Nanobody variants against an ASCH domain-containing protein

An arginine projects from a strand of the target, an ASCH domain-containing protein from Thermoprotei, and meets the CDR3 loop of the starting nanobody. All structures and outcomes here come from computation, not from experiment.

Target sequence: MKKLVFKLEYAGKILTGEKKTTIRLNTDLKEGETVEVYVGHVRIGRAIIKRINRKKLNELTDEEIKADGFSSREALLRELAKIYGMKRINSNPDVYIIEFSLI

Starting binder: EVQLVESGGGVVQPGGSLRLSCAASGFTLSNDFVYWYRQAAGIERELIASIIDDDSTLYVDSVKGRFTISRDNSENTMYLQMNSLRAEDTGLYYCARHEVKELPTTYYVDPDKYYWGQGTLVTVSS

Backbone model:
Amino acid sequence: MKKLVFKLEYAGKILTGEKKTTIRLNTDLKEGETVEVYVGHVRIGRAIIKRINRKKLNELTDEEIKADGFSSREALLRELAKIYGMKRINSNPDVYIIEFSLI
Amino acid sequence: EVQLVESGGGVVQPGGSLRLSCAASGFTLSNDFVYWYRQAAGIERELIASIIDDDSTLYVDSVKGRFTISRDNSENTMYLQMNSLRAEDTGLYYCARHEVKELPTTYYVDPDKYYWGQGTLVTVSS
Repeated sequence: MKKLVFKLEYAGKILTGEKKTTIRLNTDLKEGETVEVYVGHVRIGRAIIKRINRKKLNELTDEEIKADGFSSREALLRELAKIYGMKRINSNPDVYIIEFSLI
Repeated sequence: EVQLVESGGGVVQPGGSLRLSCAASGFTLSNDFVYWYRQAAGIERELIASIIDDDSTLYVDSVKGRFTISRDNSENTMYLQMNSLRAEDTGLYYCARHEVKELPTTYYVDPDKYYWGQGTLVTVSS
């Protein structure tokens, strides 16, 4: 069973349901898949992967950015650039919006 | 080749202090979940302290307030400062890492890349 291991700073948003997605440039997750969910070392439970949408980075809506746990587009882009590099992010790549629901 | 090498163990009197080192090669320690375990004779290894990033350290109750885990990224080395040592702290101390890759808001944790050092012996006796 695959795992979603969230950084500790997102614990509150995961538990309250404010953060409902994670966004990546690549994924091997599948819709309908059950995953174990952790925040840091702490197992929260299981989630189902409800939906995986693919779109260009610049097509993300404000609602999608907020559902990913970011207060602004700039904050999301800063996180993505930290992980993938500014050059990659500036190329306006496809992203996968991975929606999960705790069960 | 990924290697973890513990050092700094020895014989110390109760109430004494030791500083253990864990030198890493073949990977960058700051990108991984890092741990200290100990194993007393006849007992399974127990997790005693961990770092998963600069902001997150965890300790078991038996060492909390006495032991401090830290890392020095410029030397690719993790440390365990052990103070107020007790006879019950005697054992073989291991550092361990779990290779992770940072992803947006998450980590990828490869279950096949969990590495152990050889251990360093700590003996607390009068």

Numbering is sequential along each chain, not an antibody scheme. Each design makes swaps in the incumbent, the best binder so far, and only a better design replaces it. Swapped residues are always the binder's, and the residues they touch are the target's.

The first design is P104N + Y107Q, in CDR3. P104 rests against the target's helical L80, I83 and Y84 and hydrogen-bonds through its backbone to T22, while Y107 pairs backbones with V5 and lies against K7. In a word, the prediction is worse. No reliable pose emerges, but losing both rings may cost rigidity and packing.

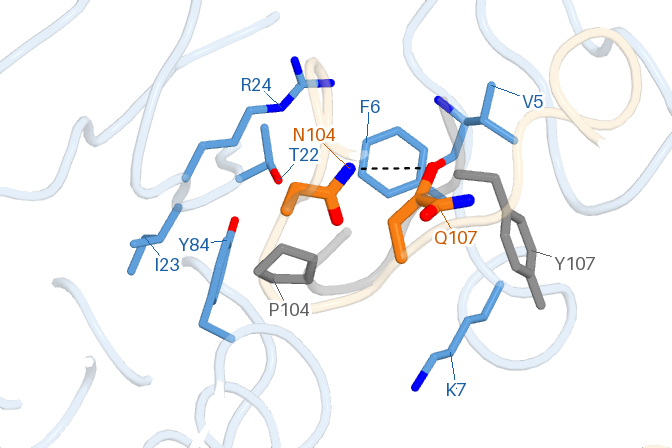
P104N + Y107Q near target V5, K7, T22 and Y84, with old side chains gray, new ones orange and target residues blue. These views use one predicted model apiece and draw its polar contacts as dashes; a bond that most other predictions lack is treated as absent in the text.

Y35F + T106A alters a CDR1 tyrosine touching target H41 and a threonine that contacts V5 and F6 and hydrogen-bonds to R24, the strand arginine. The pair is predicted to make the binder bind worse. Its placement is uncertain, though alanine's lack of a hydroxyl for R24 may contribute.

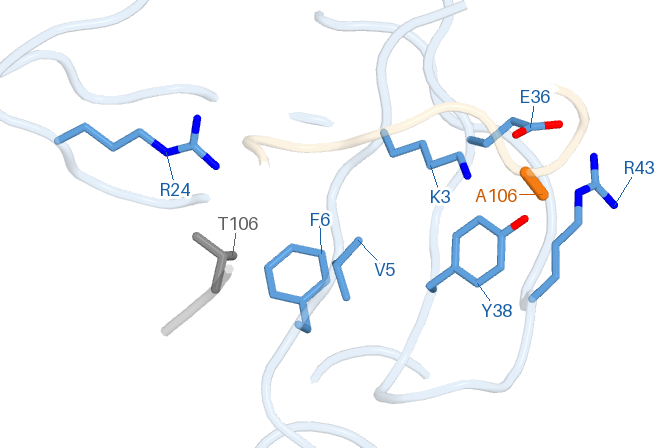
T106A overlaid on the incumbent's pose, with target V5, F6 and R24.

Next is I52M + T105M + Y107L. I52, in CDR2, covers target G40 and H41, and Y107 runs along V5. T105 nestles among Y10, K19 and F70, hydrogen-bonds to K19 and T22, and uses its backbone to bond to K7 and E79. The computed call is worse. The pose is unresolved; methionine may be too long for threonine's niche.

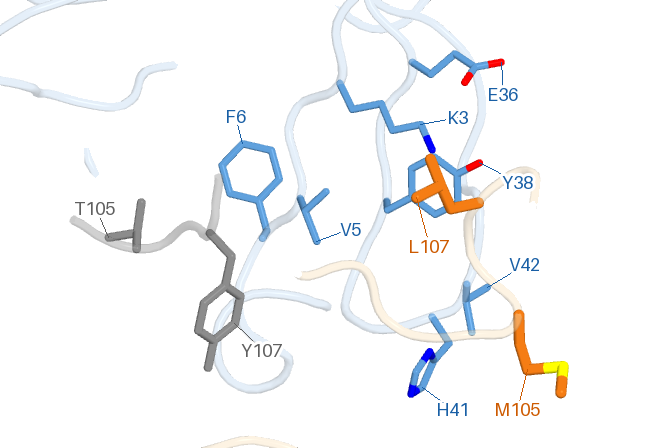
T105M + Y107L overlaid on the incumbent's pose, with target V5, F6 and Y38.

T105Q + V109P changes the same threonine beside target K19 and a valine touching V5. With these swaps, predicted affinity falls. No dependable contacts emerge, but glutamine could crowd the niche, and proline removes a backbone NH useful for strand pairing.

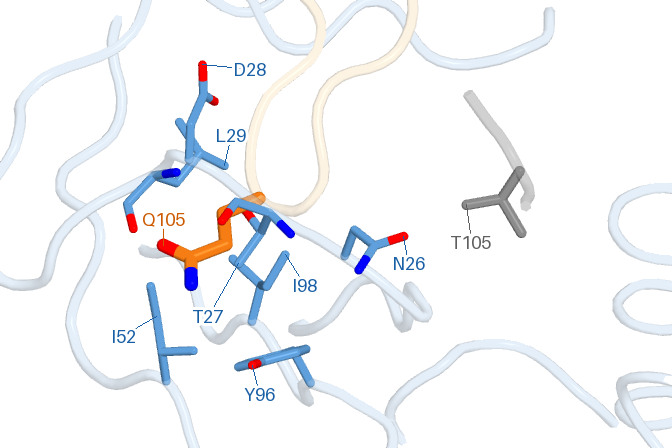
T105Q overlaid on the incumbent's pose, with target N26, D28 and L29.

In E102K + L103I + T105Q, the outgoing glutamate touches target I83 and forms salt bridges with K7 and K82, the leucine leans on R24, and the threonine bonds to K19. Our model suggests that the combination hinders recognition. It yields no firm pose, though a lysine facing lysines would plausibly be repelled.

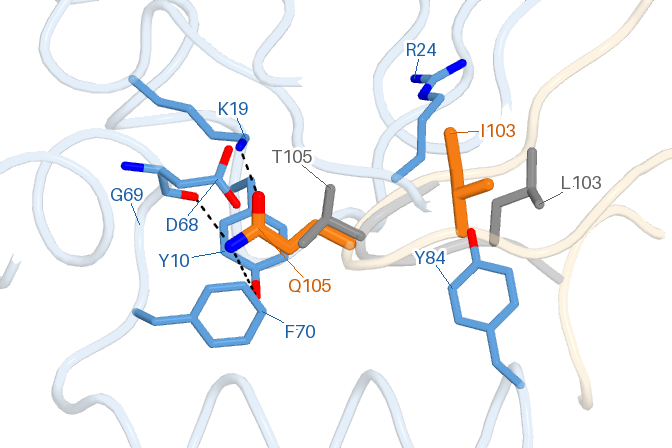
L103I + T105Q with target Y10, K19, R24 and F70.

P104F + T106Q replaces the proline against the target helix and the threonine bonded to R24. The one-word summary of the prediction is worse. The geometry is unsettled, but both replacements are larger, and this stretch may have little spare room.

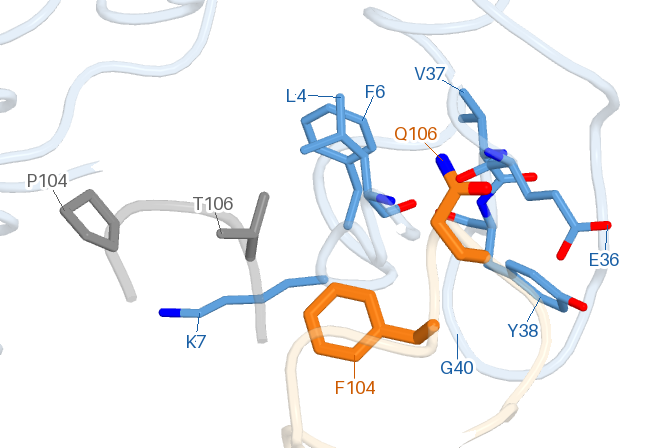
P104F + T106Q overlaid on the incumbent's pose, with target L4, F6 and K7.

P104I + Y107D revisits the rings touching target I83 and K7, respectively. The binder is expected to bind worse as a result. Without a trustworthy pose, one can only infer that hydrophobicity may not substitute for proline's shape, or that aspartate packs less well than tyrosine.

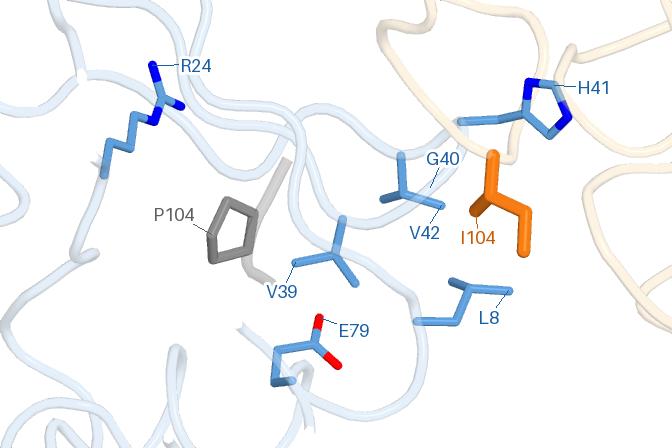
P104I overlaid on the incumbent's pose, with target L8, R24 and E79.

T105H + Y107L swaps the residues that pair backbones with target K7 and V5. The modelled verdict is worse. New contacts cannot be assigned, but backbone pairing probably depends on the side chains fitting too, and histidine is bulky.

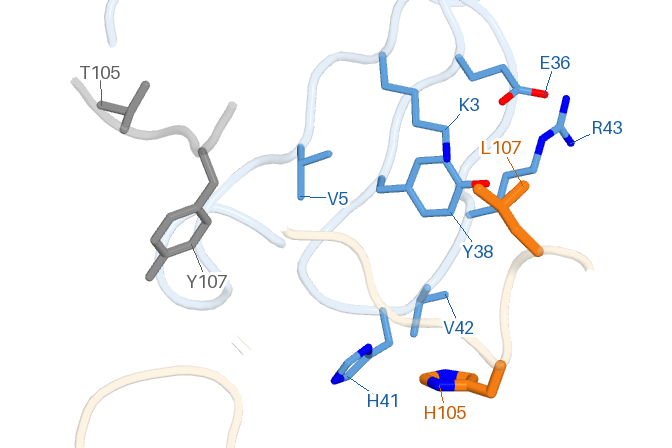
T105H + Y107L overlaid on the incumbent's pose, with target K3, V5 and Y38.

T57I + T106S changes a CDR2 threonine with no steady contact and the threonine touching target V5, F6 and R24. Predicted affinity rises, and this becomes the incumbent. I57 only grazes H41, while S106 keeps F6 but not the R24 bond. Binder S56 gains hydrogen bonds to H41, and binder Y108 bonds to D28, although the links to target K82 and T22 disappear. The loops may settle differently around the smaller serine, but neither swap can be credited alone.

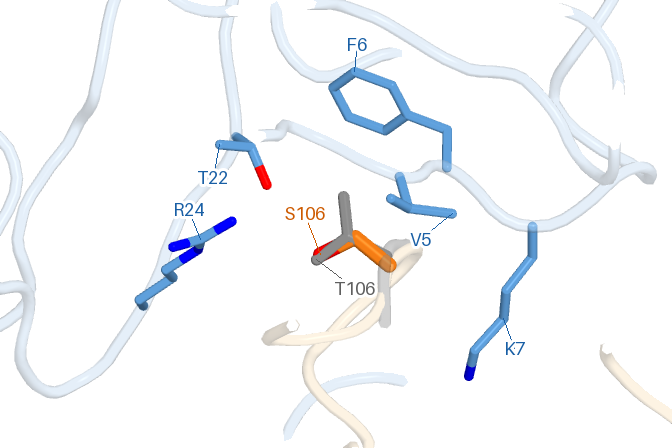
T106S with target V5, F6, T22 and R24.

F33Y + S50H + S56Q alters a CDR1 phenylalanine on target V5 and the serines hydrogen-bonded to H41. Put briefly, the prediction is far worse. No convincing pose results; larger side chains may crowd H41.

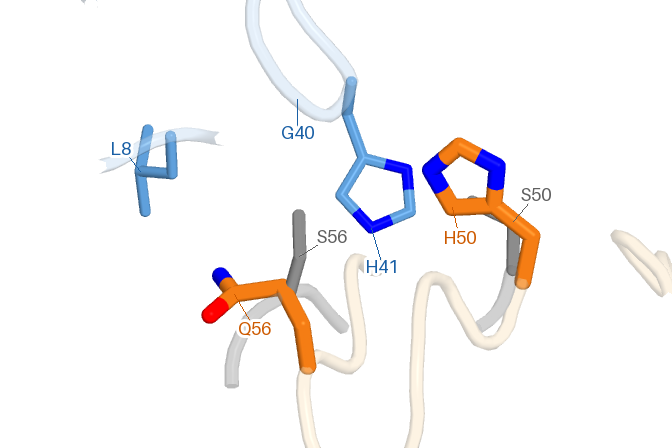
S50H + S56Q overlaid on the incumbent's pose, with target L8, G40 and H41.

I52L + S106V changes the isoleucine over target G40 and H41 and the serine on F6. This is predicted to make binding much worse. The arrangement is unclear, but valine restores threonine's branching without its hydroxyl, and leucine may fit the target loop less well.

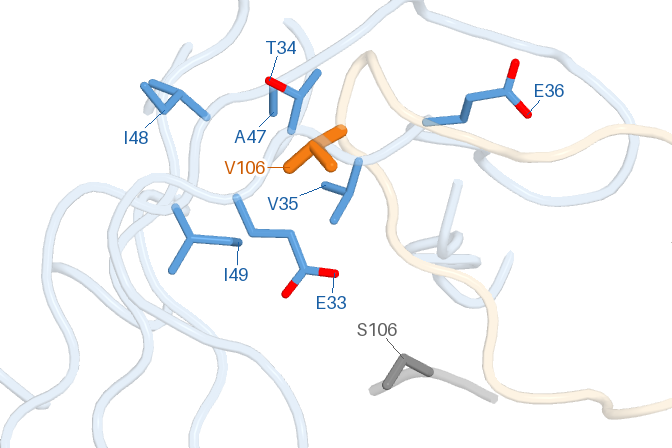
S106V overlaid on the incumbent's pose, with target T34, V35 and E36.

S56R + S106G replaces the serines at target H41 and F6. The computed call is far worse. The binder cannot be placed reliably; arginine may be too large, or glycine may loosen CDR3 while giving up the hydroxyl.

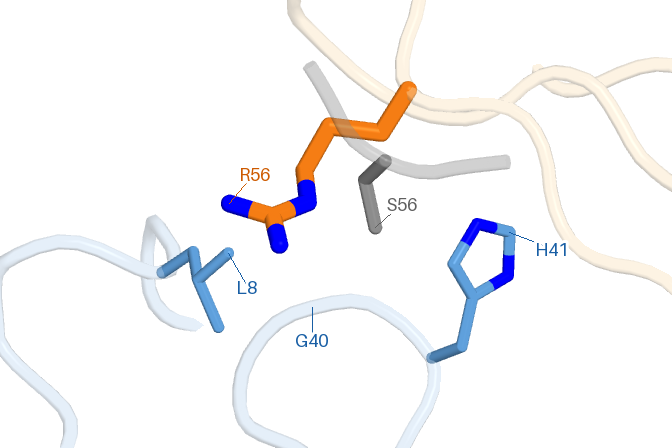
S56R overlaid on the incumbent's pose, with target L8, G40 and H41.

In D55H + Y108N, the original aspartate brushes target L8 and the tyrosine hydrogen-bonds to D28. With this pair, expected affinity falls sharply. There is no credible pose, and the sparse earlier contacts do not explain so large a drop.

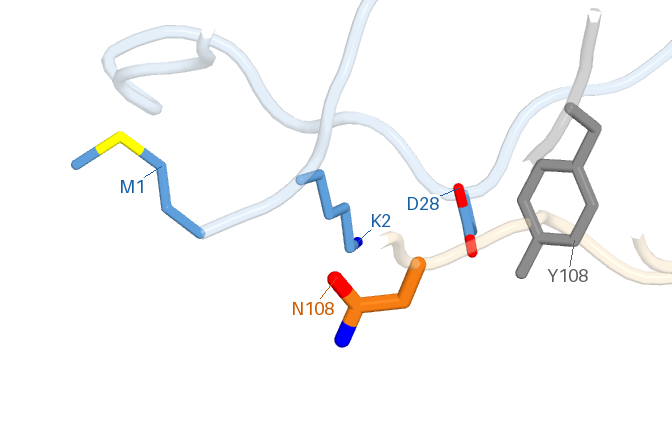
Y108N overlaid on the incumbent's pose, with target M1, K2 and D28.

E102P + T105D replaces the glutamate bridging to target K7 and the threonine bonded to K19. Our model suggests that this enhances recognition, and both swaps carry forward. D105 forms a salt bridge with K19, hydrogen-bonds to T22 and sits among F6, Y10 and F70, still pairing backbones with K7. P102 merely skims I83. Binder P104 gains a backbone bond to K7, while binder S56 loses its H41 bonds. A short acid plausibly suits K19 well enough to offset nearby target D68, though proline may also help shape the loop.

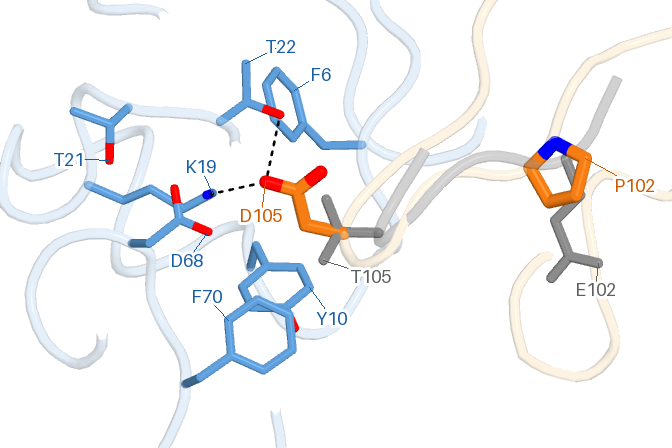
E102P + T105D with target Y10, K19, T22 and D68.

P102V + L103Y + Y108D changes the proline near target I83, the leucine on R24 and the tyrosine touching K2 and D28. In a word, the prediction is better, making this the incumbent. V102 packs against I83, Y103 lies on R24 and hydrogen-bonds to N26, and D108 forms a salt bridge with R24 despite the like charge of nearby D28. Binder K101 now bridges to D28, and binder S106 bonds to R24. The gain may come from surrounding the arginine with complementary partners, though no swap is isolated.

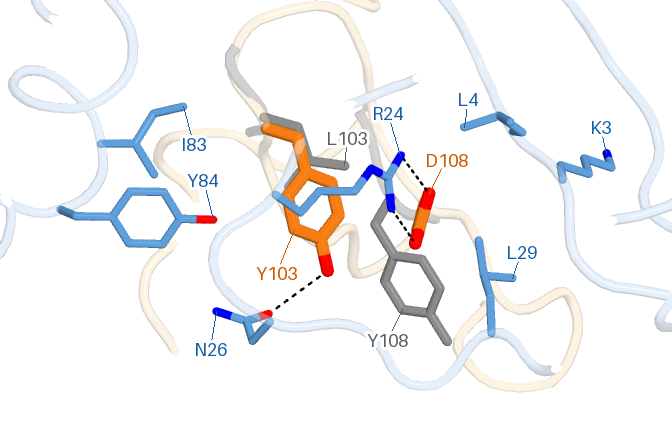
L103Y + Y108D with target R24, N26 and I83.

I52L + Y103F alters the isoleucine on target G40 and H41 and the tyrosine at R24 and N26. The binder is modelled as binding far worse. Its pose is indeterminate. Phenylalanine lacks the hydroxyl for N26, but I52L also figured in an earlier large drop, so either could be responsible.

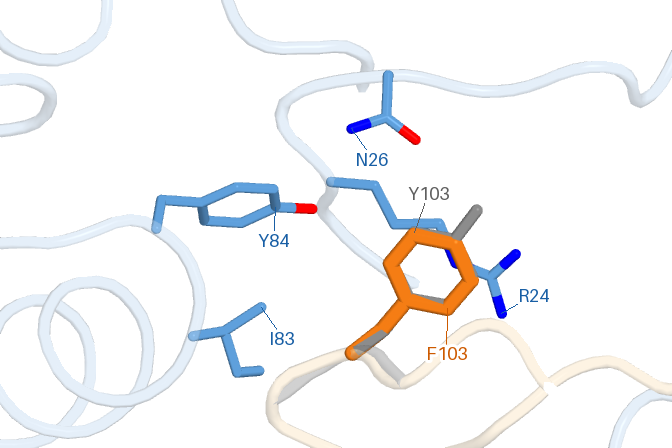
Y103F with target R24, N26, I83 and Y84.

D55G + L58F changes CDR2 residues that skim target L8 and press on H41, respectively. The predicted verdict is far worse. No clear pose shows why, though added flexibility or crowding at H41 is possible.

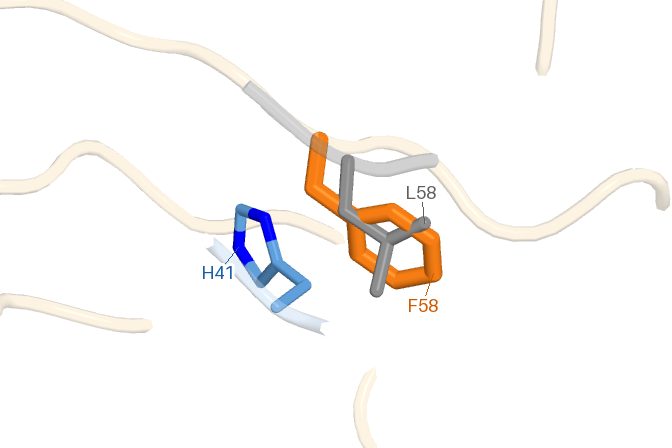
L58F overlaid on the incumbent's pose, with target H41.

S50Y + Y103H replaces the hydrogen-bond partners of target H41 and N26. Computed affinity falls steeply. Y50 still touches H41 and H103 still touches R24, but the hydrogen bonds vanish, along with binder K101's bridge to D28 and binder P111's contact with M1. Packing alone apparently cannot replace these polar links.

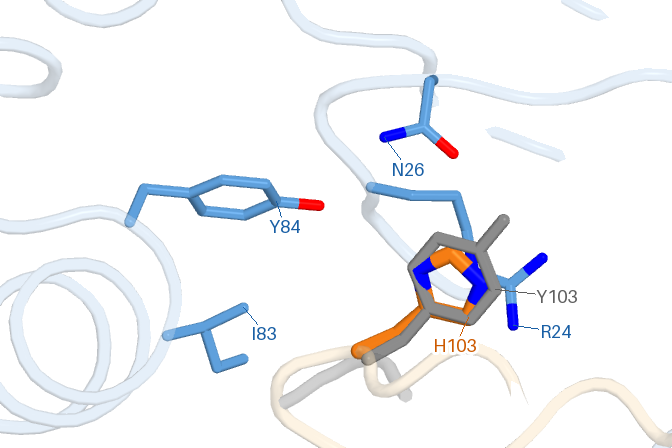
Y103H with target R24, N26, I83 and Y84.

D105R + D108I replaces the aspartates bridging to target K19 and R24. Our model suggests that this greatly hinders recognition. R105 bridges to E9 instead and hydrogen-bonds to Y10, while I108 lies against K2, L4 and L29. These contacts seem poor compensation for losing the original salt bridges and binder P104's backbone bond to K7.

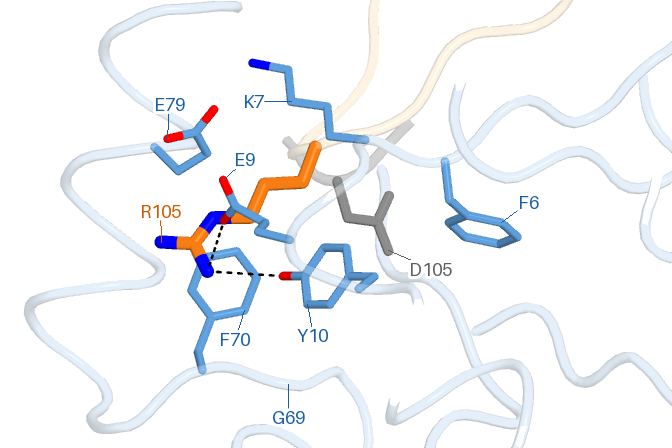
D105R with target K7, E9, Y10 and F70.

The best design overall carries T57I + E102V + L103Y + T105D + T106S + Y108D. It ranks far above the start, with moderate confidence in its predicted interface.

Final binder: EVQLVESGGGVVQPGGSLRLSCAASGFTLSNDFVYWYRQAAGIERELIASIIDDDSILYVDSVKGRFTISRDNSENTMYLQMNSLRAEDTGLYYCARHEVKVYPDSYDVDPDKYYWGQGTLVTVSS

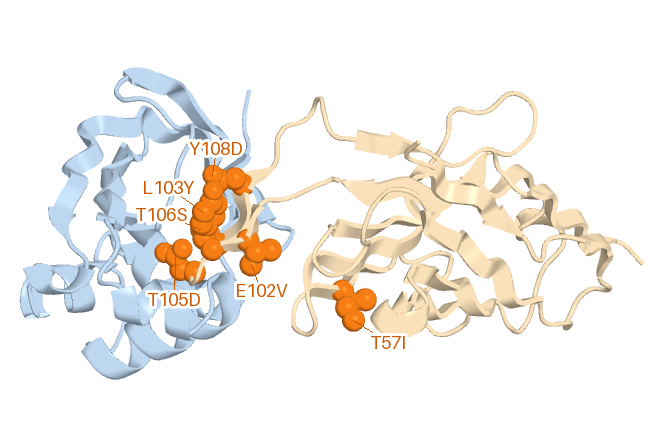
The final complex, with the target pale blue, the binder pale orange and side chains that differ from the start as orange spheres.

The predictions favor a CDR3 that pairs backbones with target K3, V5 and K7 through binder V109, Y107 and D105, and offers short acids at 105 and 108 to target K19 and R24. They also favor tyrosine at 103 for R24 and N26, a small hydroxyl side chain at 106 beside F6, lysine at 101 for D28, and compact nonpolar V102 and P104 against the target helix. Outside CDR3, binder F33 covers V5, while a small polar S50 and aliphatic I52 and L58 surround H41.

Because the swaps came in groups, these preferences remain inferences. The predictions argue against long or positive side chains at 105, removing the hydroxyls at 103 and 106, replacing P104 or Y107, and adding bulk at binder positions 50, 56 and 58.